The target is a DUF1801 domain-containing protein from Alphaproteobacteria, possibly a single domain of it: MATTTDIIGEALAGRPPAQRKRLQELRALIRRTAESCDEVSELEECLKWGQPSFVPKPKGIGSTVRIDARGDGVSVYFICTTGLVEHFRELYPGAFDFIGNREIHFSPEEDFPEAELSHCVALALTYHKRKKQVRSPE

The starting design is a 63-residue minibinder: SEEFENEFNYIKHEFDDLYDRSQVILEVARAGELEEARRMLAEFEARFREVMRMLIDFIEKNQ

Predicted starting complex, target first:
């Protein structure tokens, strides 16, 4: 049972110190975001494709968020078929460096826009729940 | 049922994850990193089999 084992922390331990620090900051932001989402009862931390991954619980509530190094910076990844990154471009056209349809990239010294990024993460973690609830009763 | 739909959505999410990974593998191959793409494909194949087993089990349980 790996609930007390820090799988992500162990995976990050071998990274260059500067990248490790940045990835740990993203991890903390994702954890805080999940804690603020009433819909998310638990955030499962694991490796998917060798990448630190955050799976919202209960099963089927949302979409997985991933983090990893890219070049000398770090990125947050979203599953492309959700359309989330396209939605984020519309919400925050000047806040992020978007790469393709699955990635928000941060250069090594760039501050994280925490409010905006937390919102993006929350949308991913509650993705399926929010899709079921989309309506505007008149 | 809600349990049925939640399990279906979970399996669909796993297939979406496979699709997402396949796009990454294609970009690695397009960039000429063929040895890395081959290693990624081996991992992909193993995960694909796992997800297929999830789907098979789901179908059998709901017959």
């Amino acid at each position: 049972m790996a609930t007390t084992t820090d799988i992500i922390g162990e995976a990050l331990a071998g990274r260059p110190p500067a990248q490790r620090k940045r990835l740990q900051e993203l991890r903390a932001l994702i954890r805080r975001t999940a804690e603020s989402c009433d819909e998310v009862s638990e955030l499962e931390e694991c490796l998917k494709w060798g990448q630190p991954s955050f799976v919202p619980k209960p099963k089927g509530i949302g979409s997985t968020v991933r983090i990893d190094a890219r070049g000398d910076g770090v990125s947050v990844y979203f599953i492309c078929t959700t359309g989330l990154v396209e939605h984020f471009r519309e919400l925050y056209p000047g806040a992020f460096d978007f790469i393709g349809n699955r990635e928000i990239h941060f250069s090594p010294e760039e501050d994280f826009p925490e409010a905006e990024l937390s919102h993006c993460v929350a949308l991913a973690l509650t993705y399926h729940k929010r899709k079921k609830q989309v309506r505007s009763p008149e | 049922s809600e349990e049925f739909e939640n399990e279906f959505n979970y399996i669909k999410h796993e297939f979406d994850d496979l699709y997402d990974r396949s796009q990454v593998i294609l970009e690695v191959a397009r960039a000429g990193e063929l040895e890395e793409a081959r290693r990624m494909l081996a991992e992909f194949e193993a995960r694909f089999r796992e997800v297929m087993r999830m789907l098979i089990d789901f179908i059998e349980k709901n017959q």

The target's site combines loop residues (Trp49, Gly50, Lys59, Gly60, Gly62, Ser63, Thr64, Ile79), strand residues (Lys48, Gln51, Val55, Arg66, Phe78, Arg102) and helical residues (Cys80, Thr81, His128, Lys132). It offers several positive charges and an aromatic indole ring. The binder meets it mainly with helix 1, while Glu43 and Arg47 reach over from helix 2.

All structures and binding effects here are computed, and none has been tested by experiment. Each design is compared with the baseline, the best design up to that point, and every substitution is in the binder.

## Position 24

What happens when we change valine 24 to alanine? Predicted affinity decreases. Valine, on helix 1, rests against the target's Arg102, and alanine may be too short to do so, though this design cannot be placed reliably on the target. Valine stays.

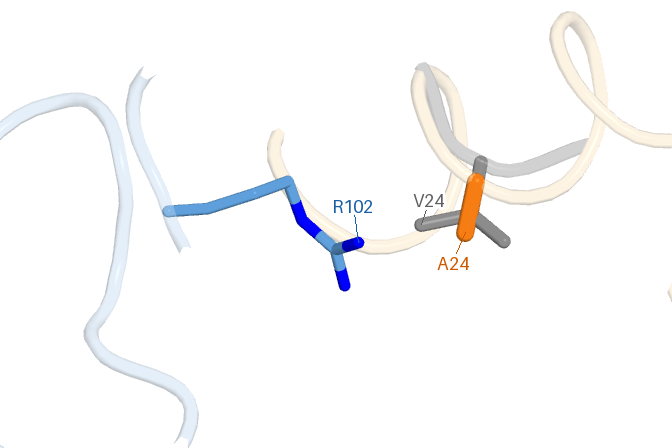
Valine 24 to alanine beside Arg102, with the old side chain gray, the new one orange and target residues blue. The close-ups each come from a single predicted structure, whose polar contacts are dashed; a bond that most other predictions lack is treated as absent in the text.

## Position 9

What about asparagine 9 to leucine, also on helix 1? Predicted affinity increases. Asparagine has no consistent partner, whereas leucine lies against the target's His128, plausibly because a nonpolar side chain suits the face of that ring. Leu9 enters the baseline.

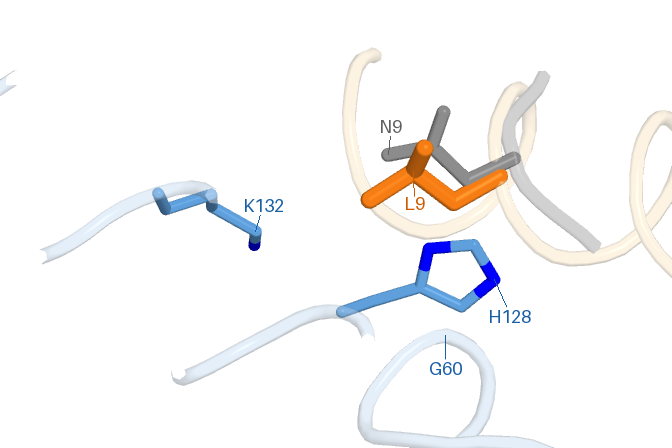
Asparagine 9 to leucine, with the target's Gly60, His128 and Lys132.

## Position 21

How does arginine 21 to leucine fare? Predicted affinity falls sharply. This helix 1 arginine lies against the target's Trp49, where its long chain and flat, charged tip may fit better than a branched hydrocarbon. The variant has no dependable pose to confirm this, and arginine remains.

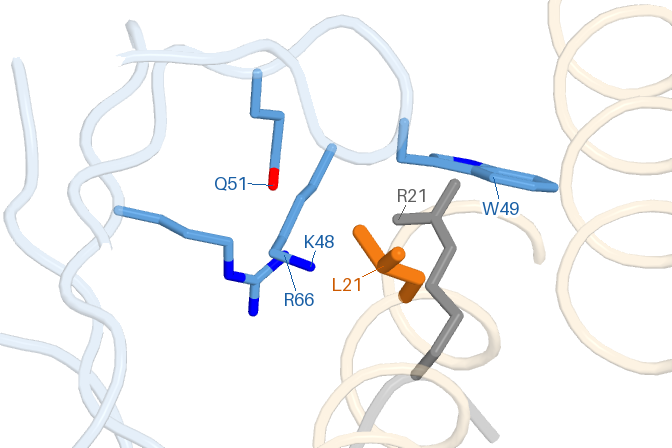
Arginine 21 to leucine, with the target's Lys48, Trp49, Gln51 and Arg66.

## Positions 5, 17 and 43

What if we combine glutamate 5 to lysine, aspartate 17 to serine and glutamate 43 to aspartate? The result is a large decrease in predicted affinity. In the baseline, Glu5 grazes the target's Lys132, Asp17 hydrogen-bonds to Trp49 and pairs with Arg66, and Glu43 touches Trp49. The variant's placement is uncertain and no single substitution can be blamed, so all are dropped.

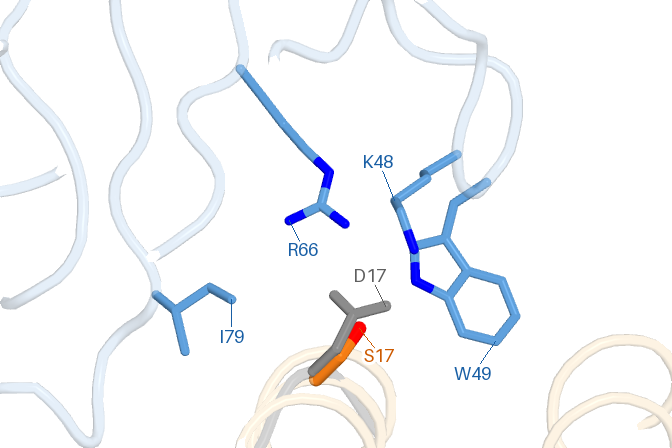
Aspartate 17 to serine, laid onto the earlier design's pose, with the target's Lys48, Trp49, Arg66 and Ile79.

## Position 13

Where does histidine 13 to aspartate lead? Predicted affinity increases. Histidine, on helix 1, touches the target's Ser63 and Ile79 and hydrogen-bonds to Thr64. Aspartate trades these for a hydrogen bond with His128, and the binder's Glu27 gains a salt bridge to the target's Arg102. A small acid may suit this polar, positively charged neighborhood. Asp13 joins the baseline.

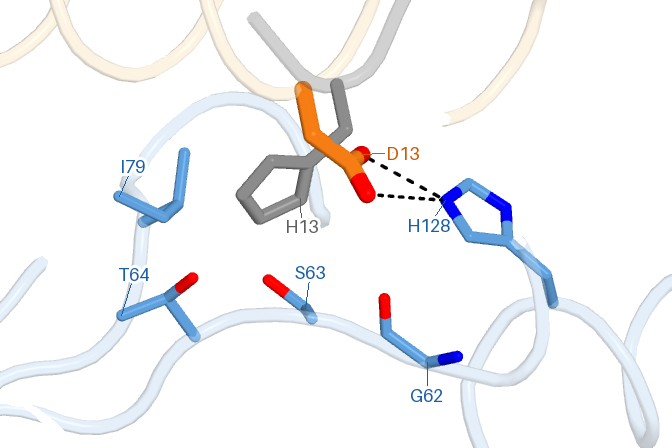
Histidine 13 to aspartate, with the target's Gly62, Ser63, Thr64, Ile79 and His128.

## Positions 6, 21 and 43

What follows from asparagine 6 to tyrosine, arginine 21 to proline and glutamate 43 to glutamine? Predicted affinity drops steeply. Tyr6 reaches the target's Gly60 and Ile61, and Pro21 and Gln43 still touch Trp49, but links to the target's Cys80, Thr81 and Arg102 are lost. Proline lacks the backbone NH that a helix needs, making it a suspect, though it is not isolated here. The baseline stands.

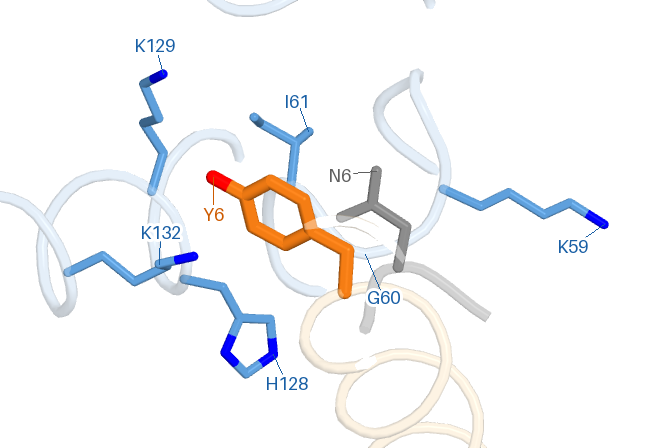
Asparagine 6 to tyrosine, with target residues including Lys59, Gly60, Ile61 and Lys132.

## Positions 5, 17 and 27

How about glutamate 5 to leucine, aspartate 17 to tyrosine and glutamate 27 to arginine, all on helix 1? Predicted affinity decreases greatly. Leu5 settles against the target's Lys132, but Tyr17 gives up the hydrogen bond to Trp49 and the salt bridge to Arg66, and Arg27 brings like charge near Arg102. Either polar change could contribute, and none of the three is kept.

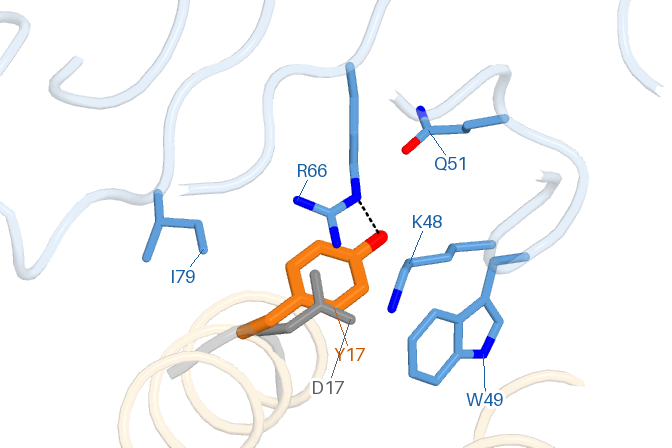
Aspartate 17 to tyrosine within the combined design, with the target's Lys48, Trp49, Gln51, Arg66 and Ile79.

## Position 17

What does aspartate 17 to tyrosine do alone? It causes a large decrease in predicted affinity, so it needs no other substitution to do harm. No reliable pose emerges, but a bulky ring probably cannot replace a compact hydrogen-bonding group among the target's Trp49, Arg66 and Ile79. Aspartate stays.

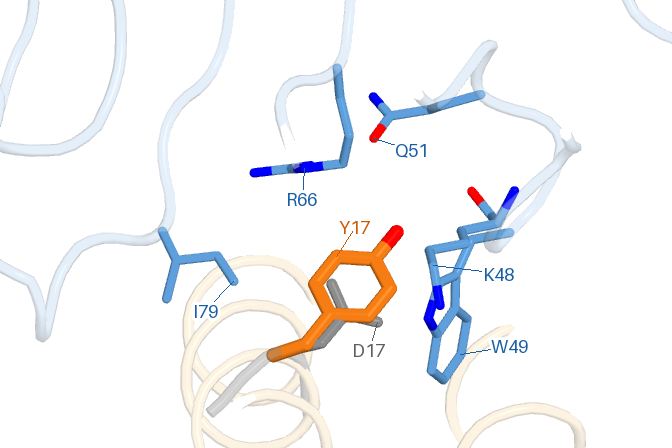
Aspartate 17 to tyrosine alone, with the target's Lys48, Trp49, Gln51, Arg66 and Ile79.

## Position 21 again

What happens with arginine 21 to glycine? Predicted affinity is much lower. Glycine only brushes the target's Trp49, and the binder's Asp17 loses its hydrogen bond to that residue while gaining a salt bridge to the target's Lys48. With the leucine result, this suggests that arginine's particular fit against the indole matters, and we keep it.

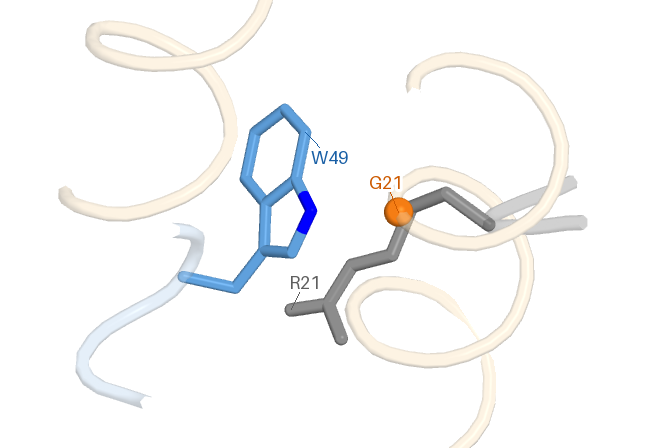
Arginine 21 to glycine beside the target's Trp49.

## Position 9 again

How does leucine 9 to histidine compare? Predicted affinity decreases. Histidine keeps the contact with the target's His128 and adds Gly60, so touching more residues is no guarantee of improvement. Its polarity may suit the spot less well, and leucine remains.

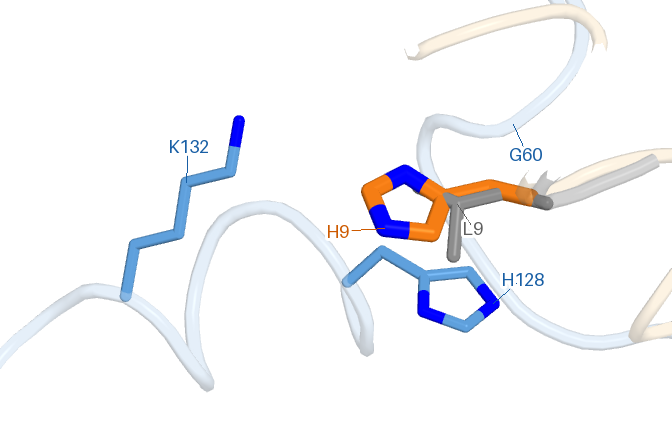
Leucine 9 to histidine, with the target's Gly60, His128 and Lys132.

## Lysine at position 9

And leucine 9 to lysine? Here too, predicted affinity decreases. Both side chains lie against the target's His128, so the contacts do not explain the difference. Leucine outperforms asparagine, histidine and lysine, which points to a nonpolar preference, and it stays.

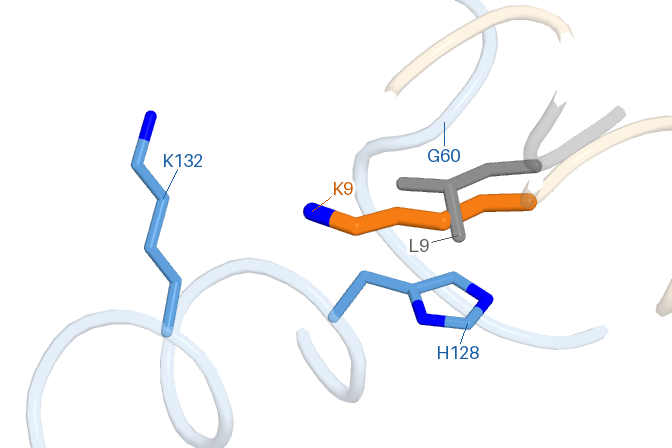
Leucine 9 to lysine, with the target's Gly60, His128 and Lys132.

## Positions 21, 34 and 43

What comes of arginine 21 to proline, leucine 34 to isoleucine and glutamate 43 to glutamine? Predicted affinity falls a long way. Position 34, on helix 2, has no regular target partner either way. Pro21 still meets the target's Trp49, but Gln43 hardly does, Asp17 loses its hydrogen bond there, and Tyr19 leaves the target's Cys80 and Thr81. A proline-distorted helix is plausible but unproven. The baseline is unchanged.

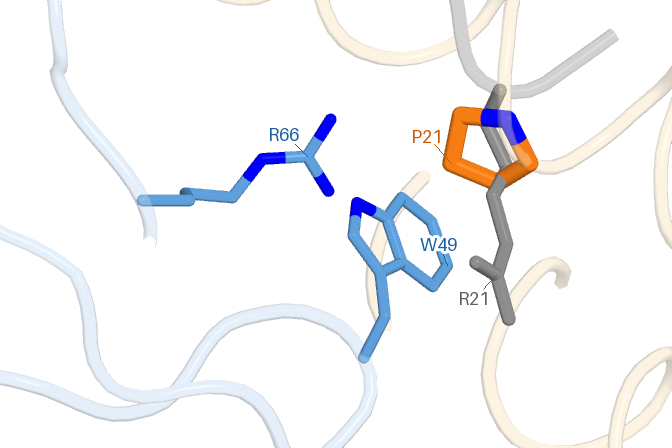
Arginine 21 to proline, with the target's Trp49 and Arg66.

## Position 19

What is the effect of tyrosine 19 to leucine on helix 1? Predicted affinity goes down. Tyrosine spans the target's Cys80 and Thr81, while leucine reaches only Thr81, and the binder's Glu27 also loses its salt bridge. The broader ring seems to cover this patch better, so it is retained.

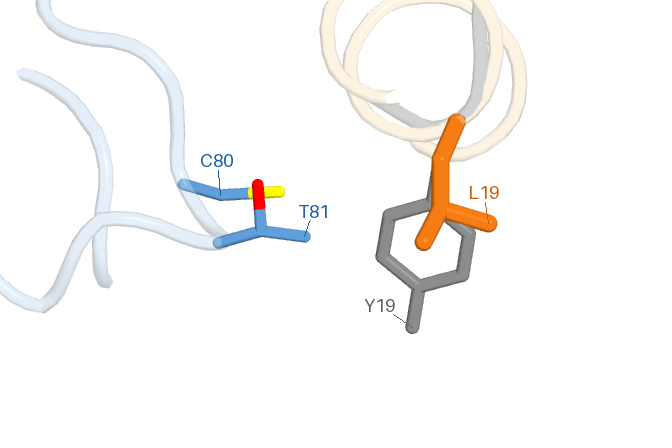
Tyrosine 19 to leucine, with the target's Cys80 and Thr81.

## Position 47

What about arginine 47 to glutamate, on helix 2? Predicted affinity decreases sharply, even though the substitution removes a like charge near the target's Lys48. Both residues touch Trp49, so the contacts leave the loss unexplained. Arginine may interact better with the indole, or help balance an acidic binder. It stays.

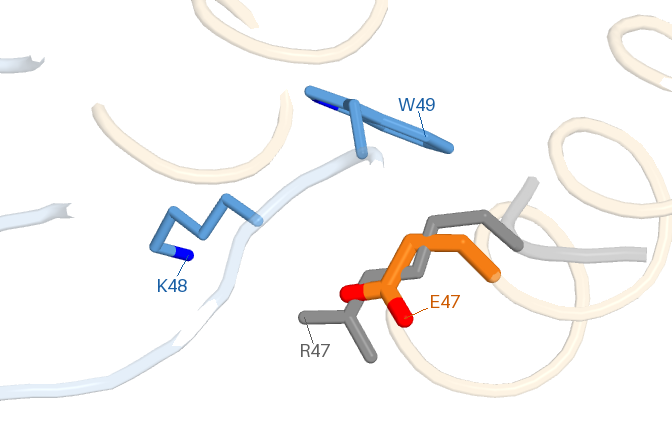
Arginine 47 to glutamate, with the target's Lys48 and Trp49.

## Position 6

How does asparagine 6 to glycine turn out? Predicted affinity increases. Asparagine, early in helix 1, only skims the target's Lys59, Gly60 and Lys132. Glycine forms a backbone-to-backbone hydrogen bond with Gly60, perhaps because losing the side chain lets the loop come closer. Gly6 is carried forward.

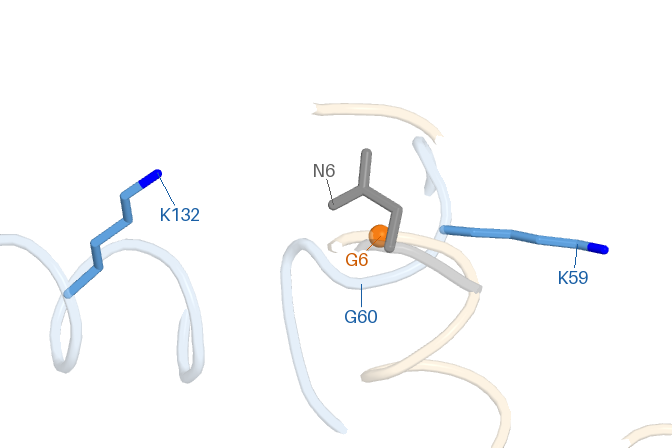
Asparagine 6 to glycine, with the target's Lys59, Gly60 and Lys132.

## Positions 17, 43 and 48

What if we make aspartate 17 to asparagine, glutamate 43 to glutamine and phenylalanine 48 to lysine together? Predicted affinity increases. Asn17 keeps the hydrogen bond to the target's Trp49 and adds contact with Ile79, while Gln43 stays against Trp49. The binder's position 48, on helix 2, has no lasting target contact before or after. Its Asp13 switches from the target's His128 to hydrogen bonds with Ser63 and Thr64. Neutral amides may sit well beside the indole, but the credit belongs to the set, which enters the baseline whole.

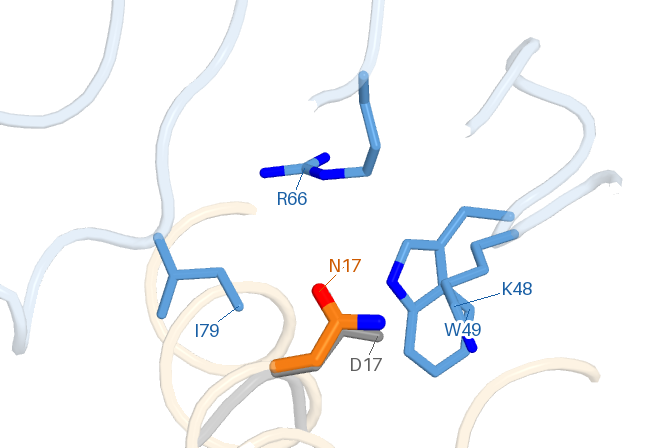
Aspartate 17 to asparagine, with the target's Lys48, Trp49, Arg66 and Ile79.

## Position 10

What does tyrosine 10 to tryptophan bring? Predicted affinity is essentially unchanged. Either ring, projecting from helix 1, leans on the target's Lys59, and the larger one finds no new partner. Tyrosine is kept.

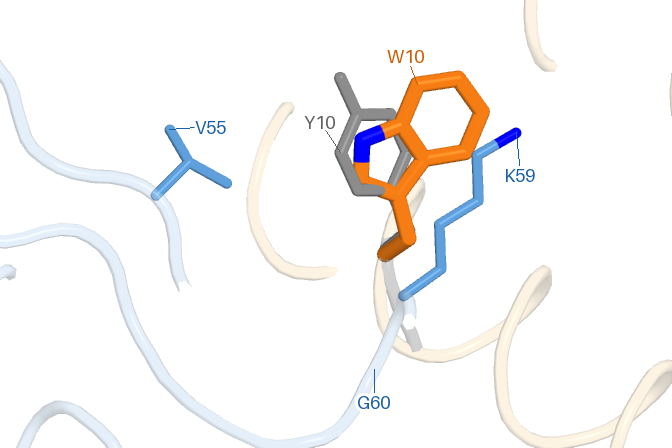
Tyrosine 10 to tryptophan, with the target's Val55, Lys59 and Gly60.

## Position 27

How does glutamate 27 to arginine fare alone? Predicted affinity decreases. A salt bridge with the target's Arg102 gives way to two neighboring positive charges, the likely cause. Glutamate remains.

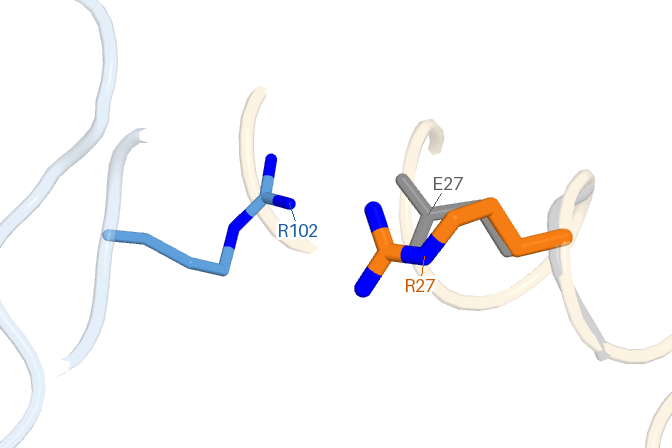
Glutamate 27 to arginine beside the target's Arg102.

## The resulting binder

The best design carries Gly6, Leu9, Asp13, Asn17, Gln43 and Lys48. Its modeled interface is confident, and its predicted affinity is far above that of the start.

Its sequence is: SEEFEGEFLYIKDEFDNLYDRSQVILEVARAGELEEARRMLAQFEARKREVMRMLIDFIEKNQ

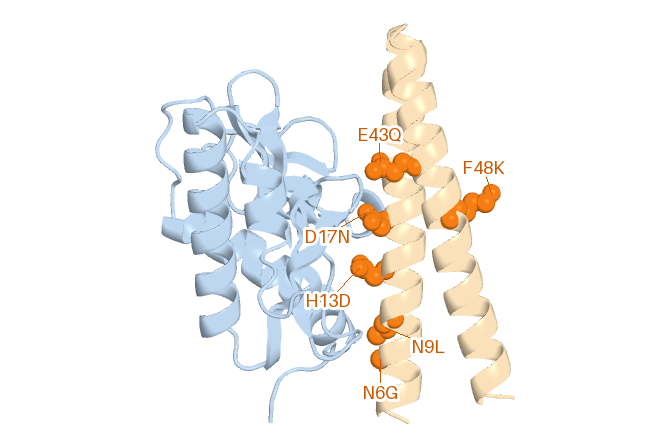
The final complex, with the target pale blue, the binder pale orange and side chains that differ from the start as orange spheres.

## What this target wants

The predictions favor a binder that surrounds the target's Trp49. That means a compact hydrogen-bonding residue at binder position 17 and arginines at 21 and 47, with Leu18 and Gln43 alongside. Both arginines are preferred to the replacements tried, despite nearby positive charges on the target.

Elsewhere, acids meet the target's basic residues: Glu14 pairs with Lys48, Asp20 with Arg66 and Arg102, and Glu27 with Arg102. Of these, only Glu27 is probed by substitution. The binder's Asp13 hydrogen-bonds to the target's Ser63 and Thr64, and its Asp16 to Thr81.

The favored packing comes from leucine at 9 against the target's His128, either tyrosine or tryptophan at 10 against Lys59, tyrosine at 19 across Cys80 and Thr81, and valine at 24 against Arg102. Glycine is favored at 6, although its backbone hydrogen bond is not among the final model's contacts.

The predictions argue against polar residues at 9, a bulky ring at 17, smaller side chains at 19, 21 or 24, positive charge at 27 and glutamate at 47. Proline at 21 also looks risky, though it appears only in combinations.